Substitutions in a nanobody designed against UPF0248 protein DRJ20_00725

The starting design was a nanobody (VHH) modelled with all three CDRs and part of its framework against the target, UPF0248 protein DRJ20_00725 from the TACK group. All structures and outcomes were computed, by predicting each complex and assessing its interface, and none was measured.

Target sequence: MSRIREILNRIFWHPNEDPRNYEIVFIHRGAPNDLKVIPAWCVVKVNPGSFEYSLGGENARIPFHRIVEIRDAKSGKVVWRSPKHGSTAIFKSA

Starting design: EVQLVESGGGVVQPGGSLRLSCAASGFTFSDRNMYWYRQAAGIERELIASISRGDRTAYVDSVKGRFTISRDNSENTMYLQMNSLRAEDTGLYYCATNEGPGLGGDLVWGQGTLVTVSS

Predicted structure:
């Protein structure tokens, strides 16, 4: 099981975790800075190598290799950061 | 097999209220995240509310403060209390869950219940 699958499973299944507390940042061509941030609670399916989300009528599947980081939604504290994408400056969206 | 049946839709005036129900069978209800989606004519279904197996709720901004999702694990039923209804809330409302526990498998849908908000 990949590290990302472990983290997502913990966020949704662990009794002390709340999906509302987390955000997922991933590469999204055409978005500001080519990055998109979604709340973790919008994730509706986790596959072996991708996740799927629903937000604002948008339904999409994102391969795990596009994920830049998973972080606390309020503080921005990083829970997981991609080794390949970690040099990109990432600012918490308003 | 996962089966979901929505009920409680109807015709209501703006500002009115409705309570939708989603009766579930064929799986361990208490282990599942549950979802409400709605679909206006000509538009893709949109997720509007979710409730985790730990009863953590989340809402899209357009319904926050007006809609309340809840679940009763003893009755295998999820609810959507809809208050302060507006014309733009008109649509077909579906409940959904994953085929398997957690976030595994495709979403499974009910047949939907129609909500019409008109003066």
């Amino acid at each position: 099981m990949s590290r990302i699958r472990e983290i997502l499973n913990r966020i949704f299944w662990h009794p002390n975790e709340d999906p509302r507390n987390y955000e997922i940042v991933f590469i999204h061509r055409g978005a500001p800075n080519d990055l998109k941030v979604i709340p973790a609670w919008c994730v509706v399916k986790v596959n072996p190598g991708s996740f799927e989300y629903s937000l604002g009528g948008e339904n999409a599947r994102i391969p795990f290799h596009r994920i830049v980081e998973i972080r606390d939604a309020k503080s921005g504290k990083v829970v997981w950061r991609s080794p390949k994408h970690g040099s990109t400056a990432i600012f918490k969206s308003a | 097999e996962v089966q979901l049946v929505e009920s409680g839709g109807g015709v209501v005036q703006p500002g009115g209220s409705l309570r939708l129900s989603c009766a579930a069978s064929g799986f361990t209800f208490s282990d599942r995240n549950m979802y409400w989606y709605r679909q206006a004519a000509g538009i893709e279904r949109e997720l509007i509310a979710s409730i985790s197996r730990g009863d953590r709720t989340a809402y899209v901004d357009s319904v926050k403060g007006r809609f309340t999702i809840s679940r009763d694990n003893s009755e295998n039923t999820m609810y959507l209390q809809m208050n302060s209804l507006r014309a733009e809330d008109t649509g077909l409302y579906y409940c959904a869950t994953n085929e398997g526990p957690g976030l595994g498998g495709d979403l499974v849908w009910g047949q939907g219940t129609l909500v019409t908000v008109s003066s």

Numbering is sequential along each chain rather than by an antibody scheme, and residues belong to the binder unless marked as the target's. In CDR3, L103 lay against target F12 and the V44–V46 strand, N98 hydrogen-bonded to that strand's backbone, and D106 formed a salt bridge with target K45. CDR2 reached target W13, P15, D18, R20 and W41, while framework residues met target W41, S54, G57 and N59.

Mutant 1. Substituting N to H at position 33 (CDR1) and R to K at position 56 (CDR2) ranked higher than the start, and both were kept. H33 rested on target F12, which asparagine had only grazed. K56 stayed against target D18 but lost the salt bridge and a hydrogen bond to target P15, and Y37 left target S54. The new ring contact may have outweighed these losses, although neither substitution was tested alone.

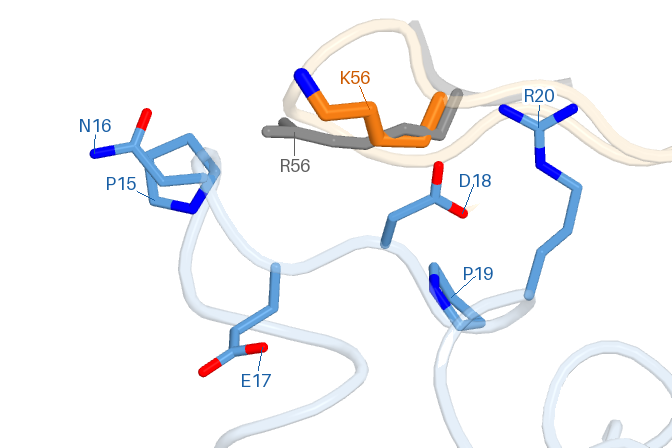
R to K at position 56 near target P15–R20, with the old side chain gray, the new one orange and target residues blue. Each close-up shows one of several predicted models, with close polar atoms joined by dashes; a bond that most other predictions lack is treated as absent in the text.

Mutant 2. S to M at position 52 and K to R at position 56 (both CDR2), with G to Q at position 104 (CDR3), were predicted to strengthen binding. Where serine had made no steady contact, the longer, nonpolar methionine reached target P19, R20 and W41. R56 recovered its salt bridge with target D18, though close to the like charge of target R20, and Q104 found no lasting partner. All three were carried forward, their separate contributions unresolved.

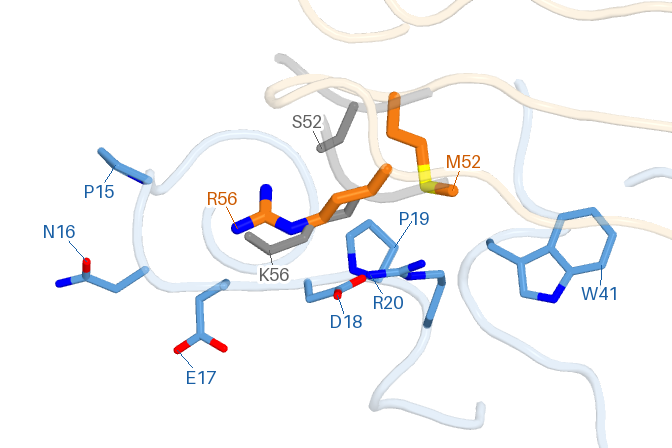
K to R at position 56 and S to M at position 52, with target P15–R20 and W41.

Mutant 3. G to N at position 102 (CDR3) was predicted to stabilize the complex and joined the best design so far. Glycine had only brushed target W13, whereas asparagine lay against it and hydrogen-bonded to the backbone of target N9. Q104 also gained a hydrogen bond to target R5, suggesting that the small amide helped secure CDR3 along this helix.

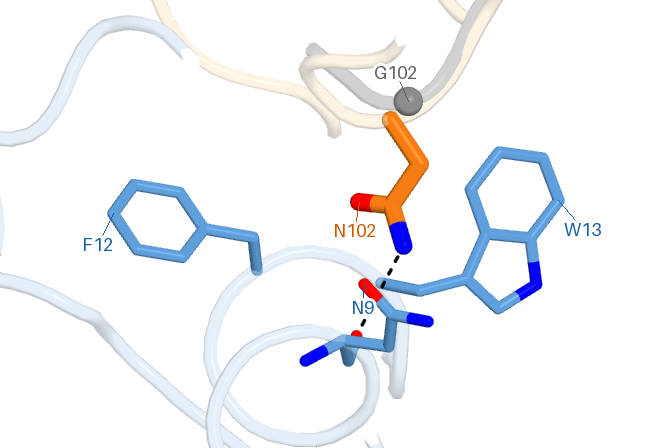
G to N at position 102, with target N9, F12 and W13.

Mutant 4. N to Y at position 98 (CDR3) ranked far lower than the best design so far. Asparagine had hydrogen-bonded to the backbone of target V44, and the mutant could not be placed reliably on the target. A bulky ring probably could not stand in for the short amide.

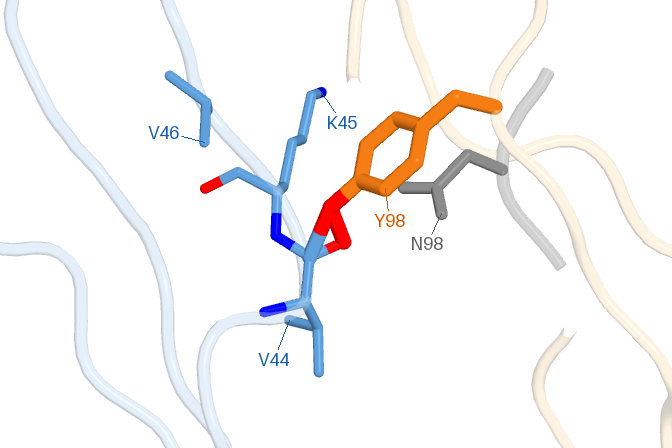
N to Y at position 98, with target V44–V46.

Mutant 5. A to E at position 58 (CDR2) with G to V at position 105 (CDR3) was expected to hurt greatly. E58 still touched target R20 and W41, and V105 remained marginal to target K45, but Y35 and Y37 lost their contacts with target V44 and S54. Either a charge beside the tryptophan or a stiffer CDR3 could have been responsible.

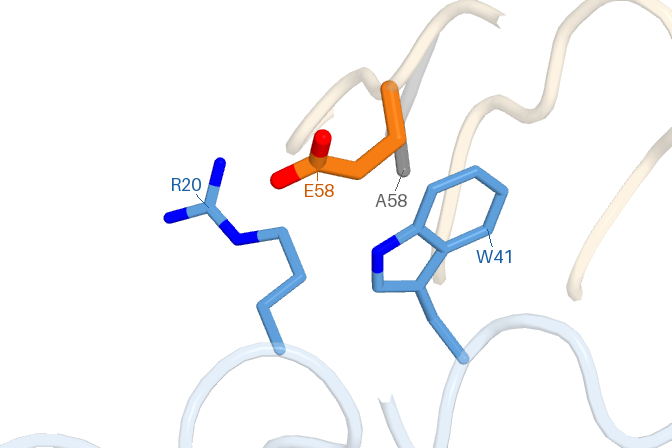
A to E at position 58, with target R20 and W41.

Mutant 6. H to F at position 33 and T to I at position 57 (CDR2) left the ranking essentially unchanged and were not kept. Phenylalanine contacted target F12 and W13 but gave up the hydrogen bond that histidine by then made to the target F12 backbone, perhaps an even trade. Position 57 bonded to target R20 through its own backbone, which isoleucine preserved.

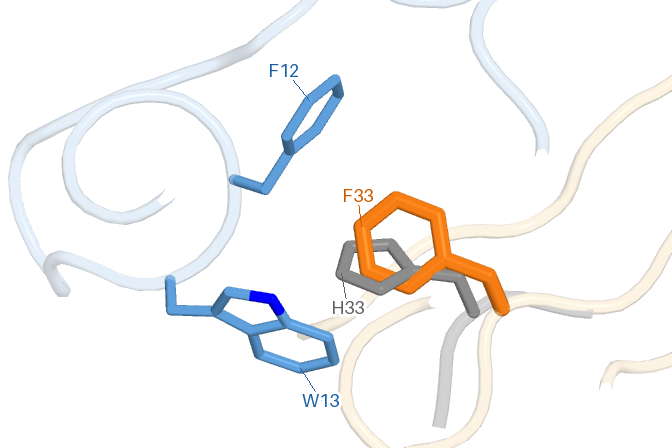
H to F at position 33, with target F12 and W13.

Mutant 7. L to I at position 103 and G to A at position 105 were predicted to destabilize the complex severely. Leucine had contacted target F12 and V43–V46, pairing backbone to backbone with target V46. In a shifted pose, isoleucine met only target W13, and N102 lost its bond to target N9. Either substitution might have reshaped the loop.

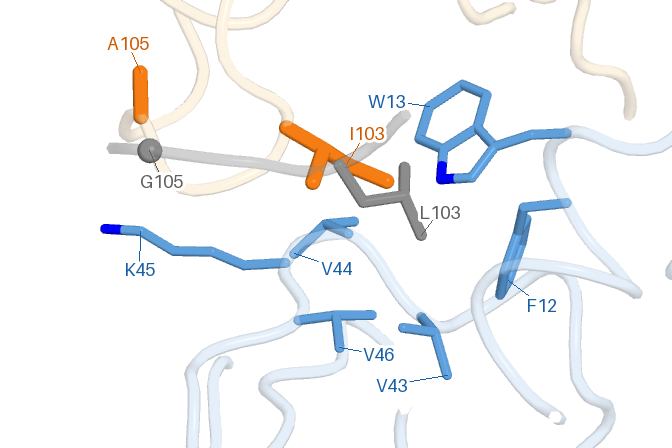
L to I at position 103 and G to A at position 105, with target F12, W13 and V43–V46.

Mutant 8. On its own, L to V at position 103 ranked lower. Valine merely skimmed target N9 and W13, losing leucine's packing and backbone bond along the target strand. A shorter side chain, branched next to the backbone, apparently could not fill this hydrophobic site.

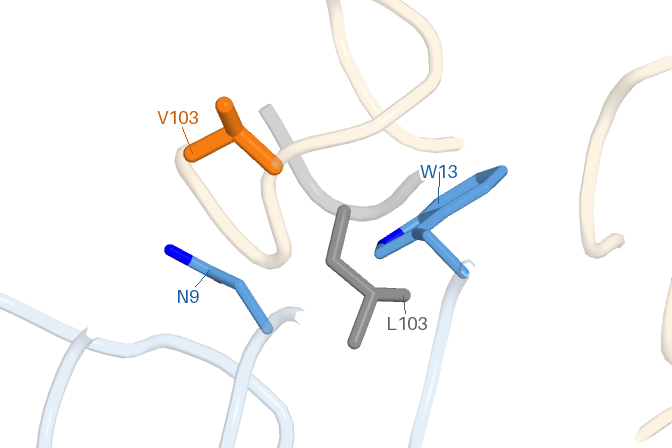
L to V at position 103, with target N9 and W13 and the old binder laid onto the new pose.

Mutant 9. N to Q at position 98 with D to Y at position 106 was predicted to weaken binding sharply. The original residues had supplied a hydrogen bond to target V44 and the salt bridge with target K45. No dependable pose emerged, so contacts could not show whether the longer amide or the missing charge mattered more.

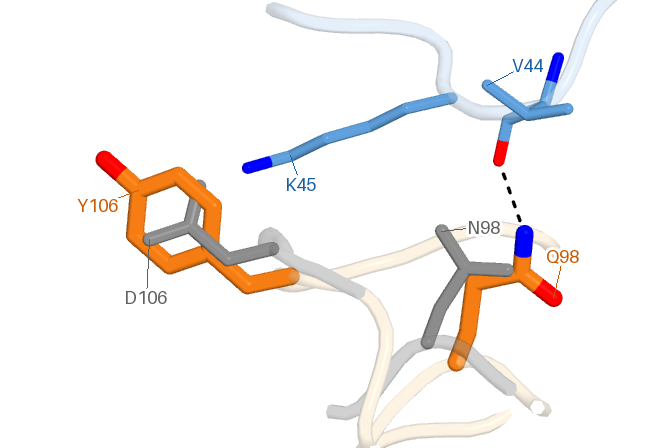
N to Q at position 98 and D to Y at position 106, with target V44 and K45.

Mutant 10. Combining N to M at position 98 with P to Y at position 101 (CDR3) was expected to hurt. Both new side chains lay against target W13, and M98 also reached target F12. However, the hydrogen bond to target V44 disappeared, as did the contacts of Y35 and Y37. The added hydrophobic contact seemingly did not compensate.

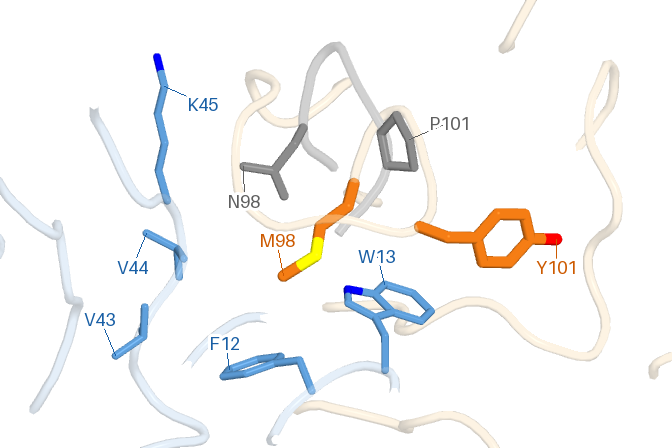
N to M at position 98 and P to Y at position 101, with target F12, W13 and V43–K45.

Mutant 11. Y to N at position 59 (CDR2) and L to Y at position 103 together ranked lower. Y103 retained leucine's contacts, including the backbone bond, and position 59 still scarcely met target W41. Elsewhere, H33 lost target F12 and Y37 lost its hydrogen bond to target S54. Contacts at the substituted positions did not explain the decline.

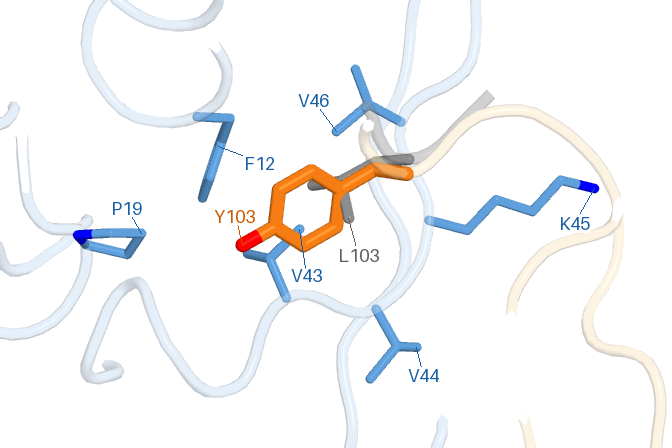
L to Y at position 103, with target F12, P19 and V43–V46.

Mutant 12. Y to I at position 35 (CDR1) with N to S at position 98 was predicted to destabilize the complex. Isoleucine maintained the packing against target V44, but serine made no steady contact. It may have been too short to reach the target backbone, though its effect was not isolated.

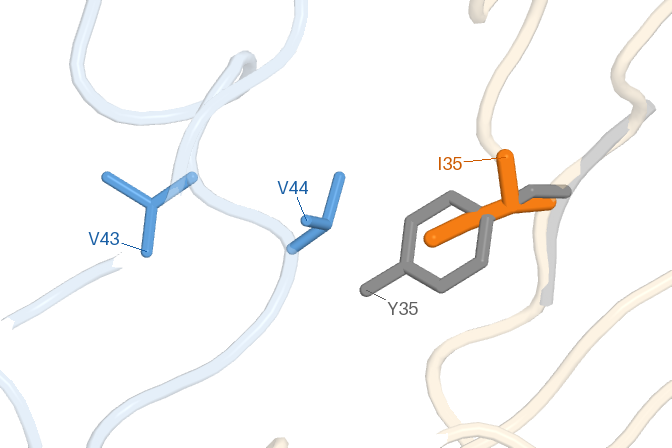
Y to I at position 35, with target V43 and V44.

Mutant 13. H to W at position 33, N to M at position 102 and L to W at position 107 (CDR3) were predicted to weaken binding. W33 spread across target F12, W13, P19 and W41, M102 touched target N9 and W13, and W107 added a hydrogen bond to target V44. Bonds from positions 33 and 102 to the target backbone were lost, as was L103 packing against target V46. Bulk may have been a poor exchange for well-placed polar groups.

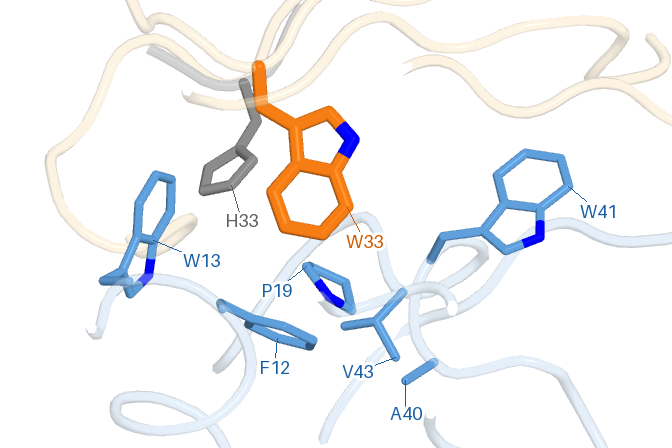
H to W at position 33, with target F12, W13, P19 and W41.

Mutant 14. G to S at position 105 ranked far lower. Both residues only grazed target K45, yet N102 lost target N9 and W13, and Y37 lost its hydrogen bond to target S54. Glycine probably allowed a loop conformation that even a small side chain disfavored, consistent with mutants 5 and 7.

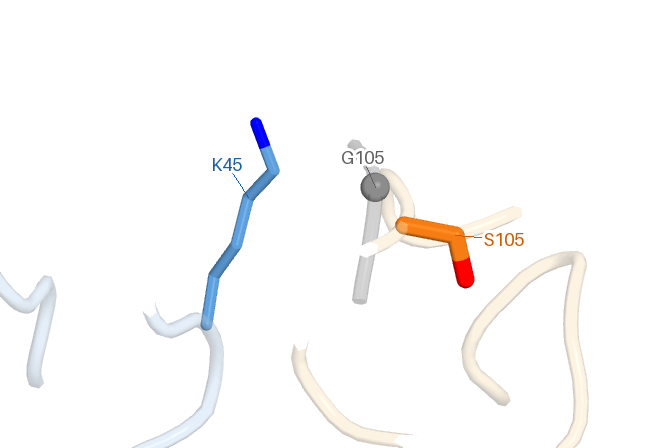
G to S at position 105, with target K45.

Mutant 15. Y to W at position 59 was expected to neither help nor hurt and was not adopted. Either ring made only glancing contact with target W41, so the larger one apparently had little to add.

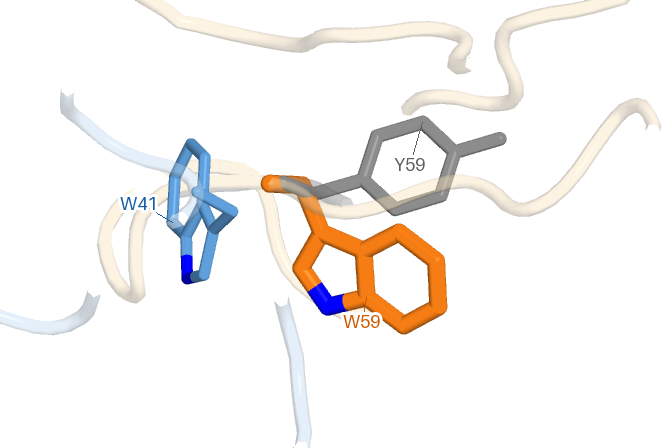
Y to W at position 59, with target W41.

Mutant 16. With D to S at position 31 (CDR1), G to Y at position 105 and L to I at position 107, the design ranked far lower. D31 had rested on target W13 and L107 on target V44, but the mutant's placement was too uncertain to assign contacts. Losing G105 was a plausible cause, though the other substitutions could have contributed.

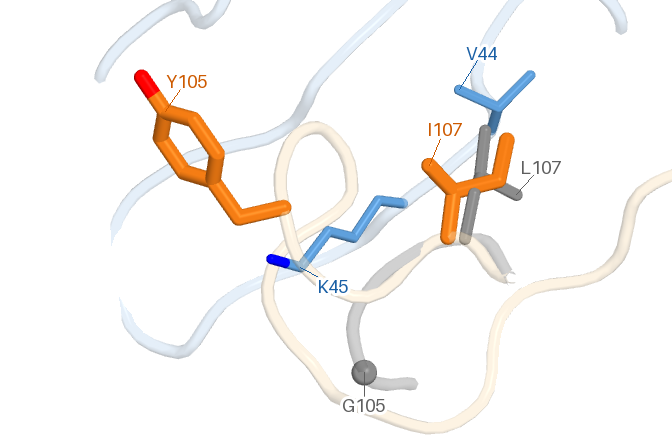
L to I at position 107 and G to Y at position 105, with target V44 and K45 and the mutant laid onto the earlier design's pose.

The best design overall was mutant 3, which ranked far higher than the start and had a confidently predicted interface. It carried H33, M52, N102 and Q104, with position 56 restored to arginine.

Final design: EVQLVESGGGVVQPGGSLRLSCAASGFTFSDRHMYWYRQAAGIERELIASIMRGDRTAYVDSVKGRFTISRDNSENTMYLQMNSLRAEDTGLYYCATNEGPNLQGDLVWGQGTLVTVSS

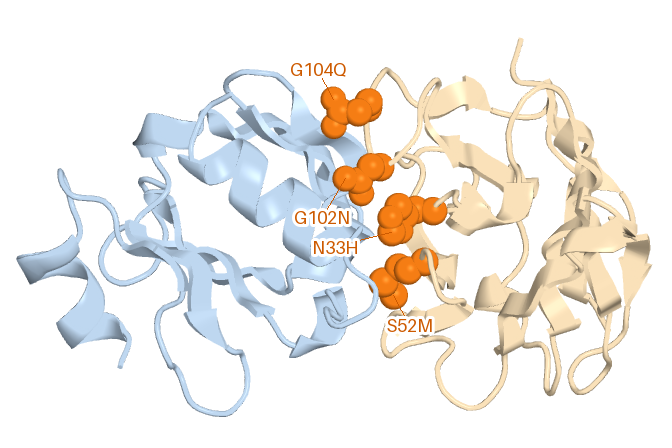
The whole final complex, with the target pale blue, the binder pale orange and side chains that differ from the start as orange spheres.

Overall, the predictions favored a binder whose CDR3 held both the target's V44–V46 strand and its helix bearing F12 and W13. This meant leucine at position 103 for hydrophobic packing and backbone pairing, short amides at 98 and 102 to bond with the target backbone, and glycine at 105, probably for loop shape. A modest ring at 33 against target F12 and methionine at 52 against target P19, R20 and W41 were favored, though only in combinations. Salt bridges from R56 to target D18 and from D106 to target K45, along with packing by Y35, Y37 and L107, supported the modelled interface without being tested separately. The predictions disfavored every replacement tried for N98 or G105, beta-branched residues at 103, and added bulk that came at the cost of several hydrogen bonds.